# Editing a nanobody against an antibiotic biosynthesis monooxygenase

A phenylalanine on a helix of the target, an antibiotic biosynthesis monooxygenase, offered its aromatic ring to a nanobody amid polar and charged neighbors. Every structure and binding outcome described here was computed, and only experiments could confirm them.

Target sequence: MIKVMIGFHKKPDSDIQPVLQKLRSFAMTFQGFKGMESLESDEGGSIIVMEFNWESLDHWKAWKASQVQKQILEDAAGLLLDRPKMSVYKVVPLSGWPTGGSLP

Starting nanobody: DVQLVESGGGLVQPGGSLRLSCAASESISSDDVMAWYRQGPGEQRELVAVILSESLINYADSVKGRFTISRDNAKNMVYLLMSNLRPEDTAVYYCNRNNRPPWGQGTQVTVSS

Computed backbone of the complex, before any changes:
């Protein structure tokens, strides 16, 4: 399981919800897509973080390399103050819990 | 909100073709992502095709090369041309805007000899 955090630094008067909906709708047609959420600070602000979930790194790389993903982000550039920042994480289970830690 | 009305379904033999239509009650903008979904008997609704523009289209693997999605924003219409139909394509087909409710009644496609 791969989680990708994509930070969008939006312009003050812009609405990036259409961009997020386009990304989600197309990602749903790619193998290994596991869902997305959009996140914002509880204090507000101009940063929106998209959490993108993929079954594997190869699935994410295929999506990232796609013409669809590239074009959607290129078309959105006018809504943003800078390029989106992407951070890729492997899901590491909380394994190694002391023995006998079974749940009831 | 926007009402979506699907039509063009019917009974067809394997290998046949159908063209589905979707009429929207309000204008479809160039920012709207339009899609076709389908739901077979006892199955969950699945995405079939998605279109933003003529150059931004994608399909589920199960229909690539057989189905073509298109849109005519001036007429508030979305289409699904289905070719080389197979029994597994039997489903109720739904049009959708921006992957959100509301859903229409759908149109039944049945592929059977």
């Amino acid at each position: 399981m791969i989680k990708v955090m994509i930070g969008f630094h939006k312009k003050p008067d812009s609405d990036i919800q259409p961009v997020l909906q386009k990304l989600r709708s197309f990602a749903m047609t790619f193998q290994g897509f596991k869902g997305m959420e959009s996140l914002e600070s509880d204090e507000g602000g101009s940063i929106i973080v998209m959490e993108f979930n993929w079954e594997s790194l190869d699935h994410w790389k295929a999506w990232k390399a796609s013409q669809v993903q590239k074009q959607i982000l290129e078309d959105a550039a006018g809504l943003l103050l800078d390029r989106p920042k992407m951070s890729v994480y492997k899901v590491v289970p909380l394994s190694g819990w002391p023995t006998g830690g079974s749940l009831p | 909100d926007v009402q979506l009305v699907e039509s063009g379904g019917g009974l067809v033999q394997p290998g046949g073709s159908l063209r589905l239509s979707c009429a929207a009650s309000e204008s479809i903008s160039s920012d709207d992502v339009m899609a076709w979904y389908r739901q077979g008997p006892g199955e969950q609704r699945e995405l079939v095709a998605v279109i933003l523009s003529e150059s931004l289209i994608n399909y589920a693997d199960s229909v690539k090369g057989r189905f073509t999605i298109s849109r005519d924003n001036a007429k508030n219409m979305v289409y699904l041309l289905m070719s080389n139909l197979r029994p597994e394509d039997t489903a109720v087909y739904y049009c959708n805007r921006n992957n959100r409710p509301p859903w229409g009644q759908g149109t039944q496609v049945t592929v059977s000899s």

Numbering runs sequentially along each chain, without an antibody scheme. The target's ring, Phe26, initially lay against Val50, Leu52 and Asn58 of the binder's CDR2. In CDR1, Asp31 formed a salt bridge with target Lys22, while framework Leu47 and Asp61 met target Met28, Thr29 and Gln31. Each candidate was made from the running best and compared with it.

## L56V/I57V

Binder Leu56 rested against target Gln71, and Ile57 grazed target Phe26 and Val68. With L56V/I57V, predicted affinity worsened, and the starting design was kept. No reliable pose emerged. Each edit removed a carbon, so the shortened side chains may have fallen short of the target.

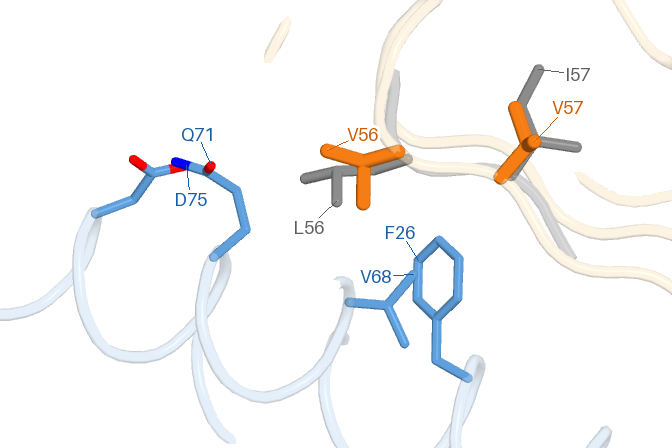
L56V/I57V near target Phe26, Val68, Gln71 and Asp75, with old side chains gray, new ones orange and target residues blue. These views use one predicted model apiece and draw its polar contacts as dashes; the text follows the consensus of the predictions, so the two can differ.

## V50M/N58S

Binder Val50 lay against target Ser25 and Phe26, while Asn58 touched Phe26 and hydrogen-bonded to Thr29. Should the binder carry V50M/N58S, the prediction ran, its affinity would fall steeply. The candidate could not be placed with confidence and was dropped. The longer methionine might have crowded the ring, although this pair alone could not separate the edits.

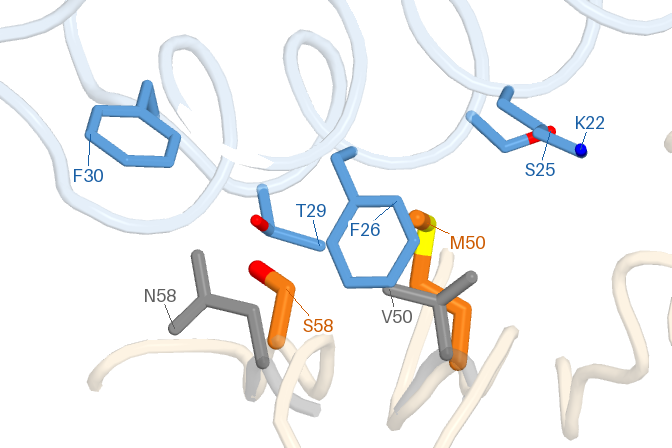
V50M/N58S overlaid on the earlier pose, beside target Lys22, Ser25, Phe26, Thr29 and Phe30.

## S55R/N58S

Binder Ser55 had no stable contact, and Asn58 met target Phe26 and Thr29. Computed affinity following S55R/N58S turned out higher, making this the running best. Ser58 preserved both contacts, including the hydrogen bond, and Leu56 now reached Phe26. Arg55 had no steady partner, so the smaller serine may have let the loop settle closer. Its acceptance here also cast suspicion on V50M in the previous candidate.

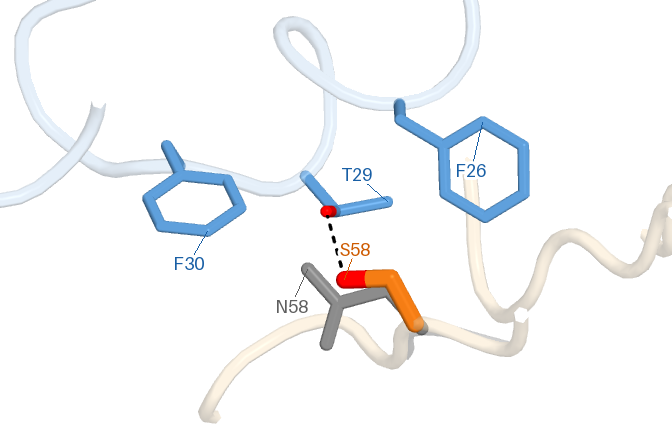
N58S beside target Phe26, Thr29 and Phe30.

## D31N/I57T/S58Y

Binder Asp31 paired with target Lys22, Ile57 brushed Phe26 and Val68, and Ser58 hydrogen-bonded to Thr29. Given D31N/I57T/S58Y, the candidate was expected to bind far more weakly than the running best. It yielded no dependable pose and was discarded. Neutral asparagine cannot form a salt bridge, and tyrosine probably needed more room than serine had left.

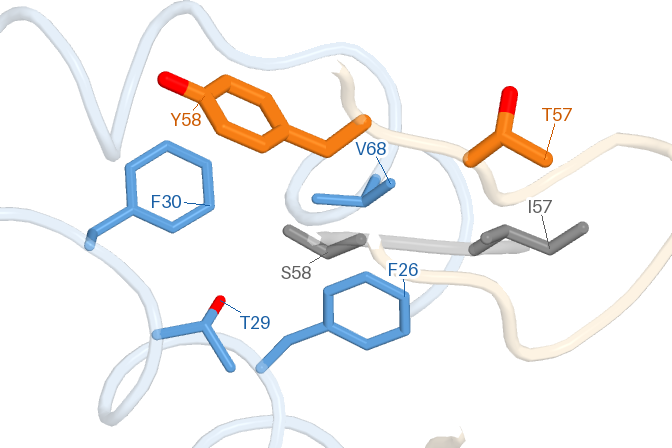
I57T and S58Y near target Phe26, Thr29, Phe30 and Val68.

## L52V/I57T

Binder Leu52 leaned on target Lys22 and Phe26, whereas Ile57 only skimmed Phe26 and Val68. With L52V/I57T made, modelled binding was better, and both edits were carried forward. Val52 and Thr57 kept the same partners, so the contacts did not explain the gain. Compact valine may simply have fitted more comfortably beside the ring.

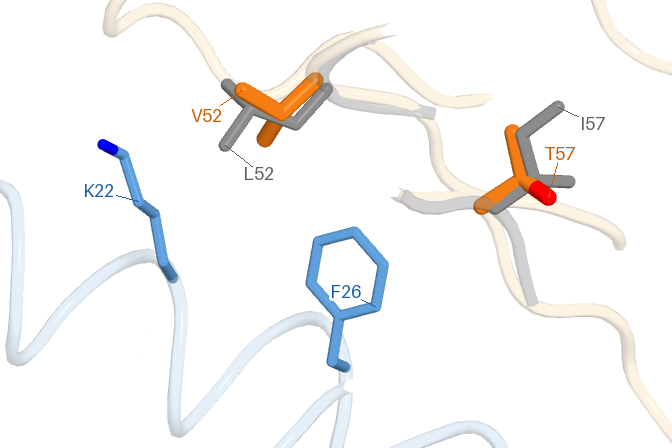
L52V/I57T with target Lys22 and Phe26.

## D31F/R55K/N99L

Binder Asp31 held target Lys22, Arg55 lightly touched Gln71, and Asn99 in CDR3 lay against Met28. For the binder carrying D31F/R55K/N99L, predicted association was strongly disfavored, and the running best stood. The complex had no trustworthy pose. Losing the acid opposite Lys22 was a plausible cause, though the other edits could have contributed.

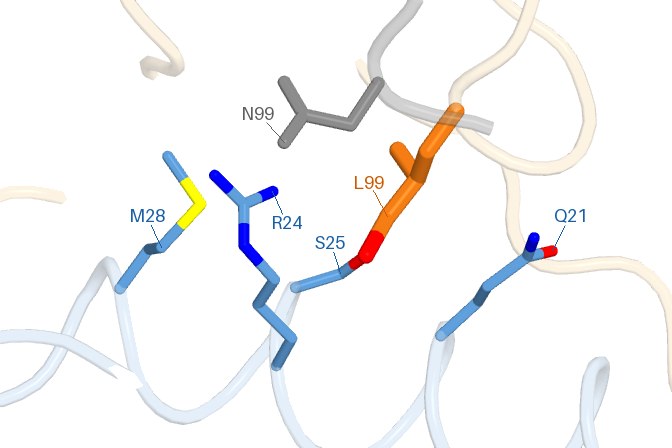
N99L near target Gln21, Arg24, Ser25 and Met28.

## V33I/S53D/T57I

Binder Val33 sat against target Lys22 and Ser25, Ser53 had no steady partner, and Thr57 grazed Phe26 and Val68. On V33I/S53D/T57I, predicted affinity improved, giving a new running best.

The larger Ile33 reached target Gln21 as well, while Asp53 stayed free and the restored Ile57 remained peripheral. Binder Arg55 now lay along Gln71 and formed a salt bridge with Asp75, and Asp61 settled against Gln31. Binder Val50 lost Thr29, and Val52 lost Lys22. Better packing at both helices could have outweighed these losses, but no single edit could be credited.

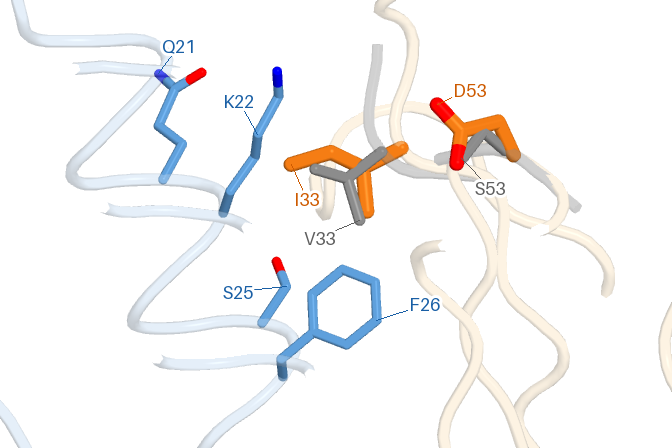
V33I and S53D near target Gln21, Lys22, Ser25 and Phe26.

## V52M/R55S

Binder Val52 touched target Phe26, and Arg55 engaged Gln71 and Asp75. Should the binder carry V52M/R55S, its affinity was predicted to drop sharply, so neither edit was kept. Met52 reached Lys22 as well as Phe26, but Ser55 held nothing, and binder Asp31 lost its bridge to Lys22. Extra hydrophobic contact apparently could not replace the charge pairs.

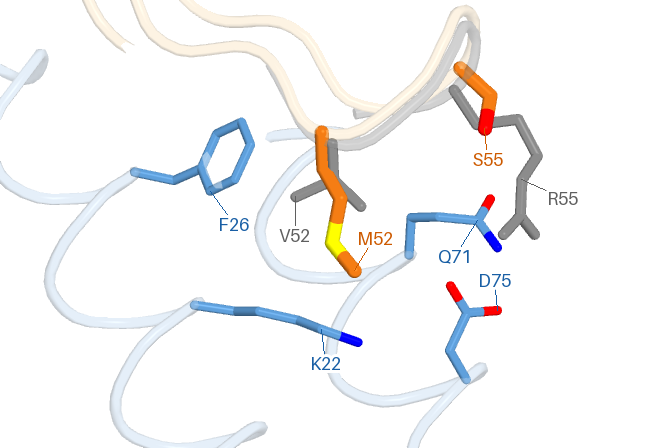
V52M/R55S with target Lys22, Phe26, Gln71 and Asp75.

## I51G/V52K/Y59F

Binder Val52 pressed on target Phe26, Ile51 brushed it, and Tyr59 skimmed Thr29. Modelled affinity following I51G/V52K/Y59F turned out much lower, and the candidate was set aside. Gly51 and Phe59 remained marginal, while Lys52 left the ring and lay against target Lys22. The binder's Asp31 salt bridge and Asp61 hydrogen bond disappeared. Adjacent positive charges were probably unfavorable, and glycine may have loosened CDR2.

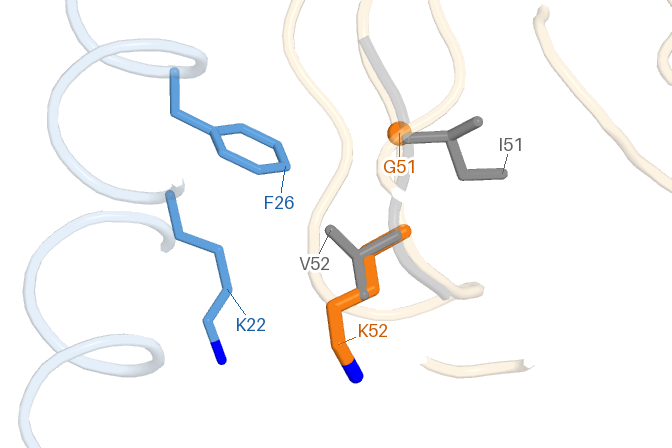
I51G and V52K beside target Lys22 and Phe26.

## D31I/V52K/Y59W

Binder Asp31 paired with target Lys22, Val52 met Phe26, and Tyr59 grazed Thr29. Given D31I/V52K/Y59W, the candidate was expected to fall far short of the running best in binding, and it was dropped. No credible pose was found. Removing an acid while adding a base near Lys22 may have turned attraction into repulsion.

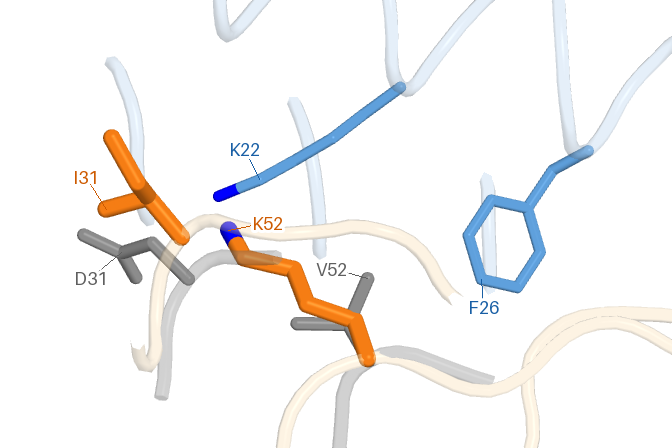
D31I and V52K overlaid on the earlier pose, with target Lys22 and Phe26.

## D31Y/Y59E/N99K

Binder Asp31 bridged to target Lys22, Tyr59 brushed Thr29, and Asn99 now only skirted Arg24, Ser25 and Met28. If D31Y/Y59E/N99K was made, binding was predicted to be far poorer, so the running best remained.

Tyr31 found no stable partner, Glu59 stayed marginal, and Lys99 lay against target Met28. Binder Val50 gained Ser25 and Val52 gained Lys22, but Leu56 lost Val68 and Ile72, and Asp61 shifted its hydrogen bond to the Gln31 backbone. The missing salt bridge and the lost hydrophobic packing probably outweighed the new contacts.

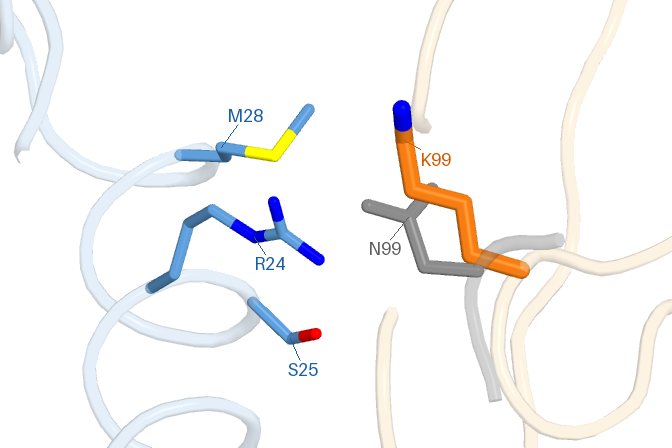
N99K near target Arg24, Ser25 and Met28.

## N99D/R100T

Binder Asn99 skimmed target Arg24, Ser25 and Met28, and Arg100 grazed Gln21. For the binder carrying N99D/R100T, computed association was on par with the running best, which was retained. Asp99 stayed peripheral, forming no salt bridge with Arg24. Thr100 had no steady contact, and binder Val52 regained Lys22. These CDR3 side chains seemed to contribute little.

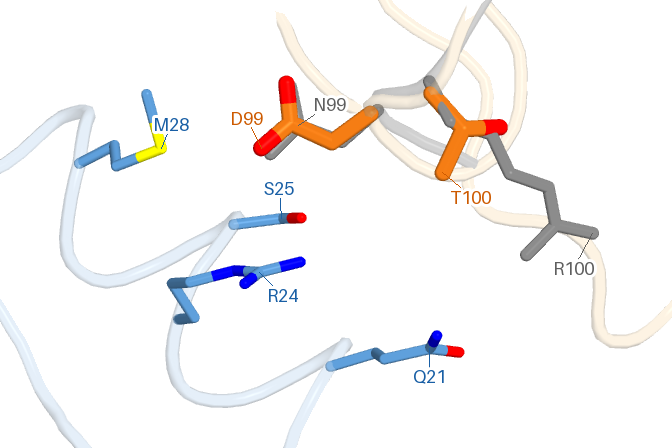
N99D/R100T near target Gln21, Arg24, Ser25 and Met28.

## I33P/R55I

Binder Ile33 covered target Gln21, Lys22 and Ser25, and Arg55 held Gln71 and Asp75. With I33P/R55I, predicted affinity worsened greatly, and the pair was rejected. Pro33 no longer reached Gln21, and Ile55 kept Gln71 but could not pair with Asp75. New contacts to target Ser25, from binder Val50 and a hydrogen-bonding Asn98, apparently did not compensate. Proline may also have strained the backbone.

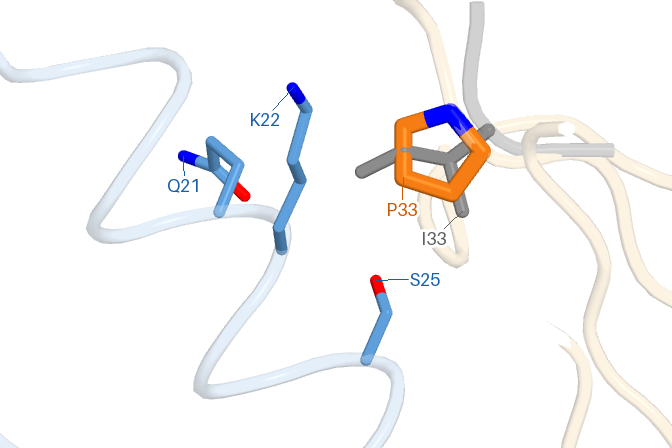
I33P beside target Gln21, Lys22 and Ser25.

## L56I/I57T/S58Y

Binder Leu56 nestled among target Phe26, Val68, Gln71 and Ile72, with Ile57 at the margin and Ser58 bonded to Thr29. Should the binder carry L56I/I57T/S58Y, its modelled affinity would fall a long way. The candidate lacked a convincing pose and was discarded. Tyrosine at 58 had again accompanied a large loss, consistent with limited space there.

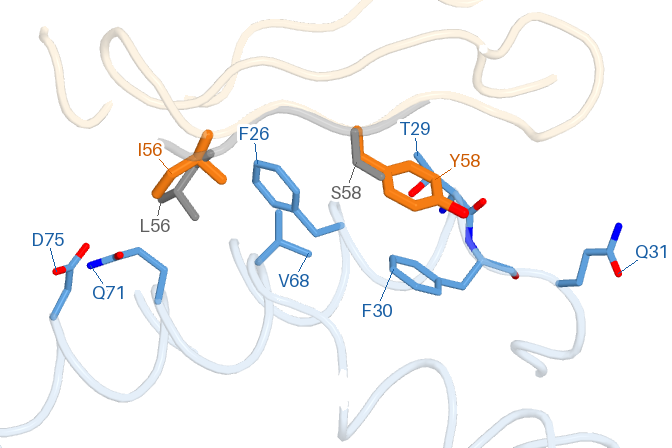
L56I and S58Y overlaid on the earlier pose, with target Phe26, Thr29, Phe30, Gln31, Val68, Gln71 and Asp75.

## D53R/L56T/S58F

Binder Asp53 had no steady contact, while Leu56 and Ser58 both met target Phe26. Predicted affinity following D53R/L56T/S58F turned out far lower, leaving the running best unchanged. The pose was unresolved. Threonine probably suited the hydrophobic patch poorly, and phenylalanine added bulk at 58 without a group to hydrogen-bond to Thr29.

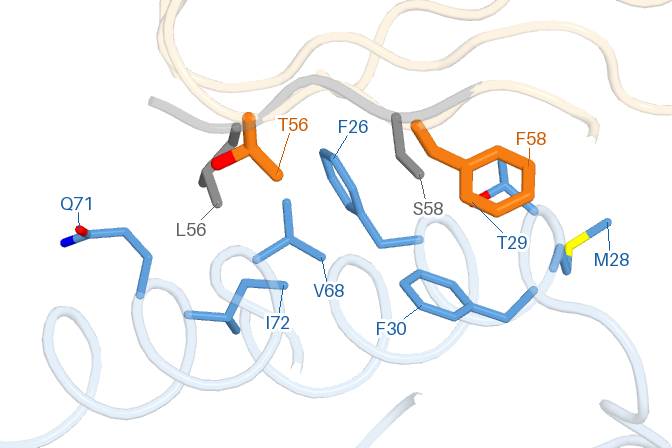
L56T and S58F overlaid on the earlier pose, with target Phe26, Met28, Thr29, Phe30, Val68, Gln71 and Ile72.

## L56I/I57T

Binder Leu56 contacted target Phe26, Val68, Gln71 and Ile72, and Ile57 brushed Phe26 and Val68. Given L56I/I57T, the candidate was expected to trail the running best in binding by a wide margin, and it was not kept.

Ile56 lost target Ile72, while Thr57 stayed marginal. Binder Val52 regained Lys22, but Asp53 came close to the like-charged target Asp75. Since an earlier running best had carried Thr57, L56I was the likelier cause: isoleucine branches nearer the backbone than leucine and fills space differently.

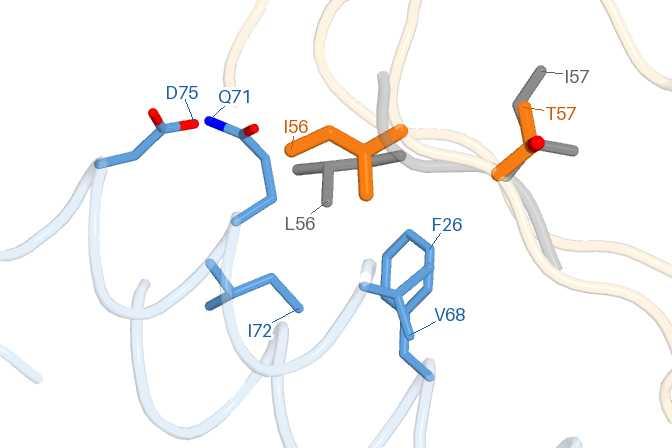
L56I/I57T with target Phe26, Val68, Gln71, Ile72 and Asp75.

## R55K/I57L/S58D

Binder Arg55 engaged target Gln71 and Asp75, Ile57 grazed Phe26 and Val68, and Ser58 touched Phe26 and Thr29. If R55K/I57L/S58D was made, computed binding was much poorer, so the edits were dropped. No pose could be trusted. Lysine preserved the charge at 55, so the cost may have come from partly burying aspartate against the ring.

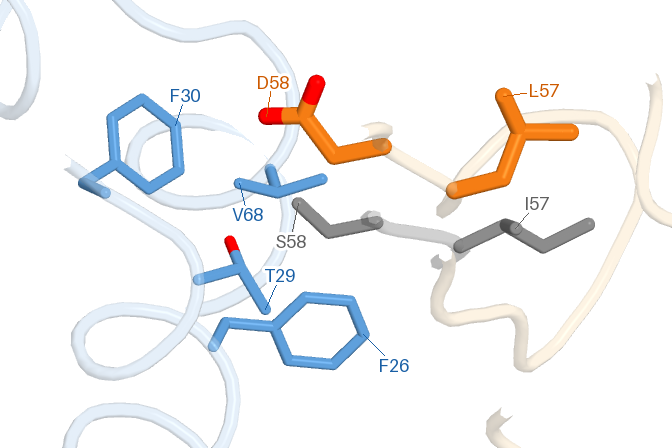
I57L and S58D near target Phe26, Thr29, Phe30 and Val68.

## R55S/S58L

Binder Arg55 paired with target Asp75, and Ser58 hydrogen-bonded to Thr29. For the binder carrying R55S/S58L, predicted association was heavily disfavored, and the running best held. The nanobody adopted a different pose, with Ser55 unengaged and Leu58 against target Phe26, Val68, Gln71 and Ile72. Deprived of both polar links, it seemed to have slid until the new leucine occupied the patch formerly held by Leu56.

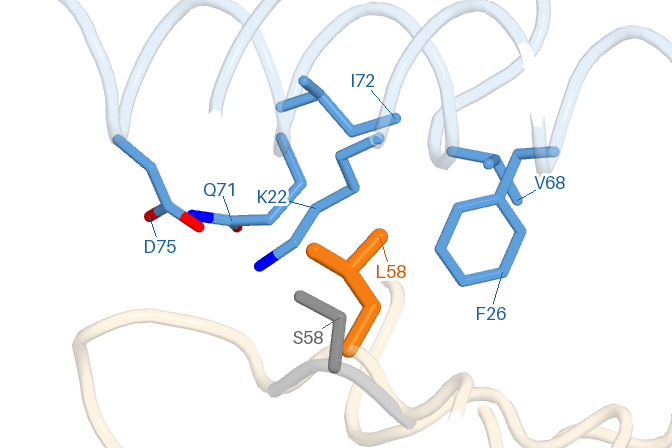
S58L with the earlier binder overlaid on the new pose, beside target Lys22, Phe26, Val68, Gln71, Ile72 and Asp75.

## V50F/I51V

Binder Val50 rested on target Phe26, which Ile51 only brushed. On V50F/I51V, predicted affinity worsened severely, and the candidate was discarded. It had no reliable pose. Phenylalanine, like methionine earlier, was probably too large for position 50, though neither was tested alone.

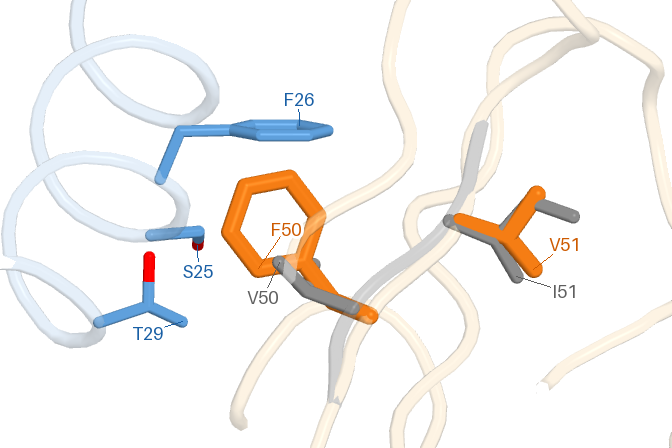
V50F/I51V overlaid on the earlier pose, with target Ser25, Phe26 and Thr29.

## What the target favored

The best design overall came from V33I/S53D/T57I and differed from the start by V33I/L52V/S53D/S55R/N58S. It had a confidently modelled interface and was predicted to bind far better than the starting nanobody.

Final nanobody: DVQLVESGGGLVQPGGSLRLSCAASESISSDDIMAWYRQGPGEQRELVAVIVDERLISYADSVKGRFTISRDNAKNMVYLLMSNLRPEDTAVYYCNRNNRPPWGQGTQVTVSS

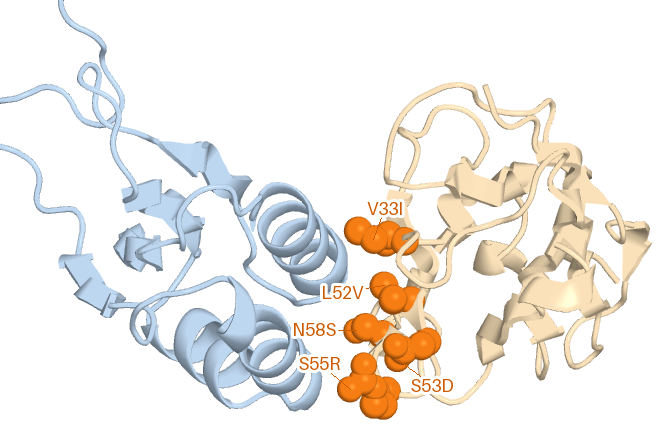
The final complex, with the target pale blue, the binder pale orange and side chains that differ from the start as orange spheres.

The predictions favored close-fitting side chains around target Phe26: valine at binder positions 50 and 52, leucine at 56 reaching Val68, Gln71 and Ile72, and a small, neutral serine at 58 hydrogen-bonding to Thr29. Binder Ile33 extended this packing toward target Gln21. Complementary charges flanked the center, with binder Asp31 facing target Lys22 and binder Arg55 facing target Asp75. Framework Leu47 on target Met28 and Thr29, and Asp61 on Gln31, completed the interface but were never varied.

Binder positions 57, 99 and 100 appeared more tolerant. Although edits always came in groups, the predictions consistently argued against enlarging 50, placing bulk or charge at 58, putting lysine at 52, replacing Leu56 with a side chain branched near the backbone, or giving up either salt bridge.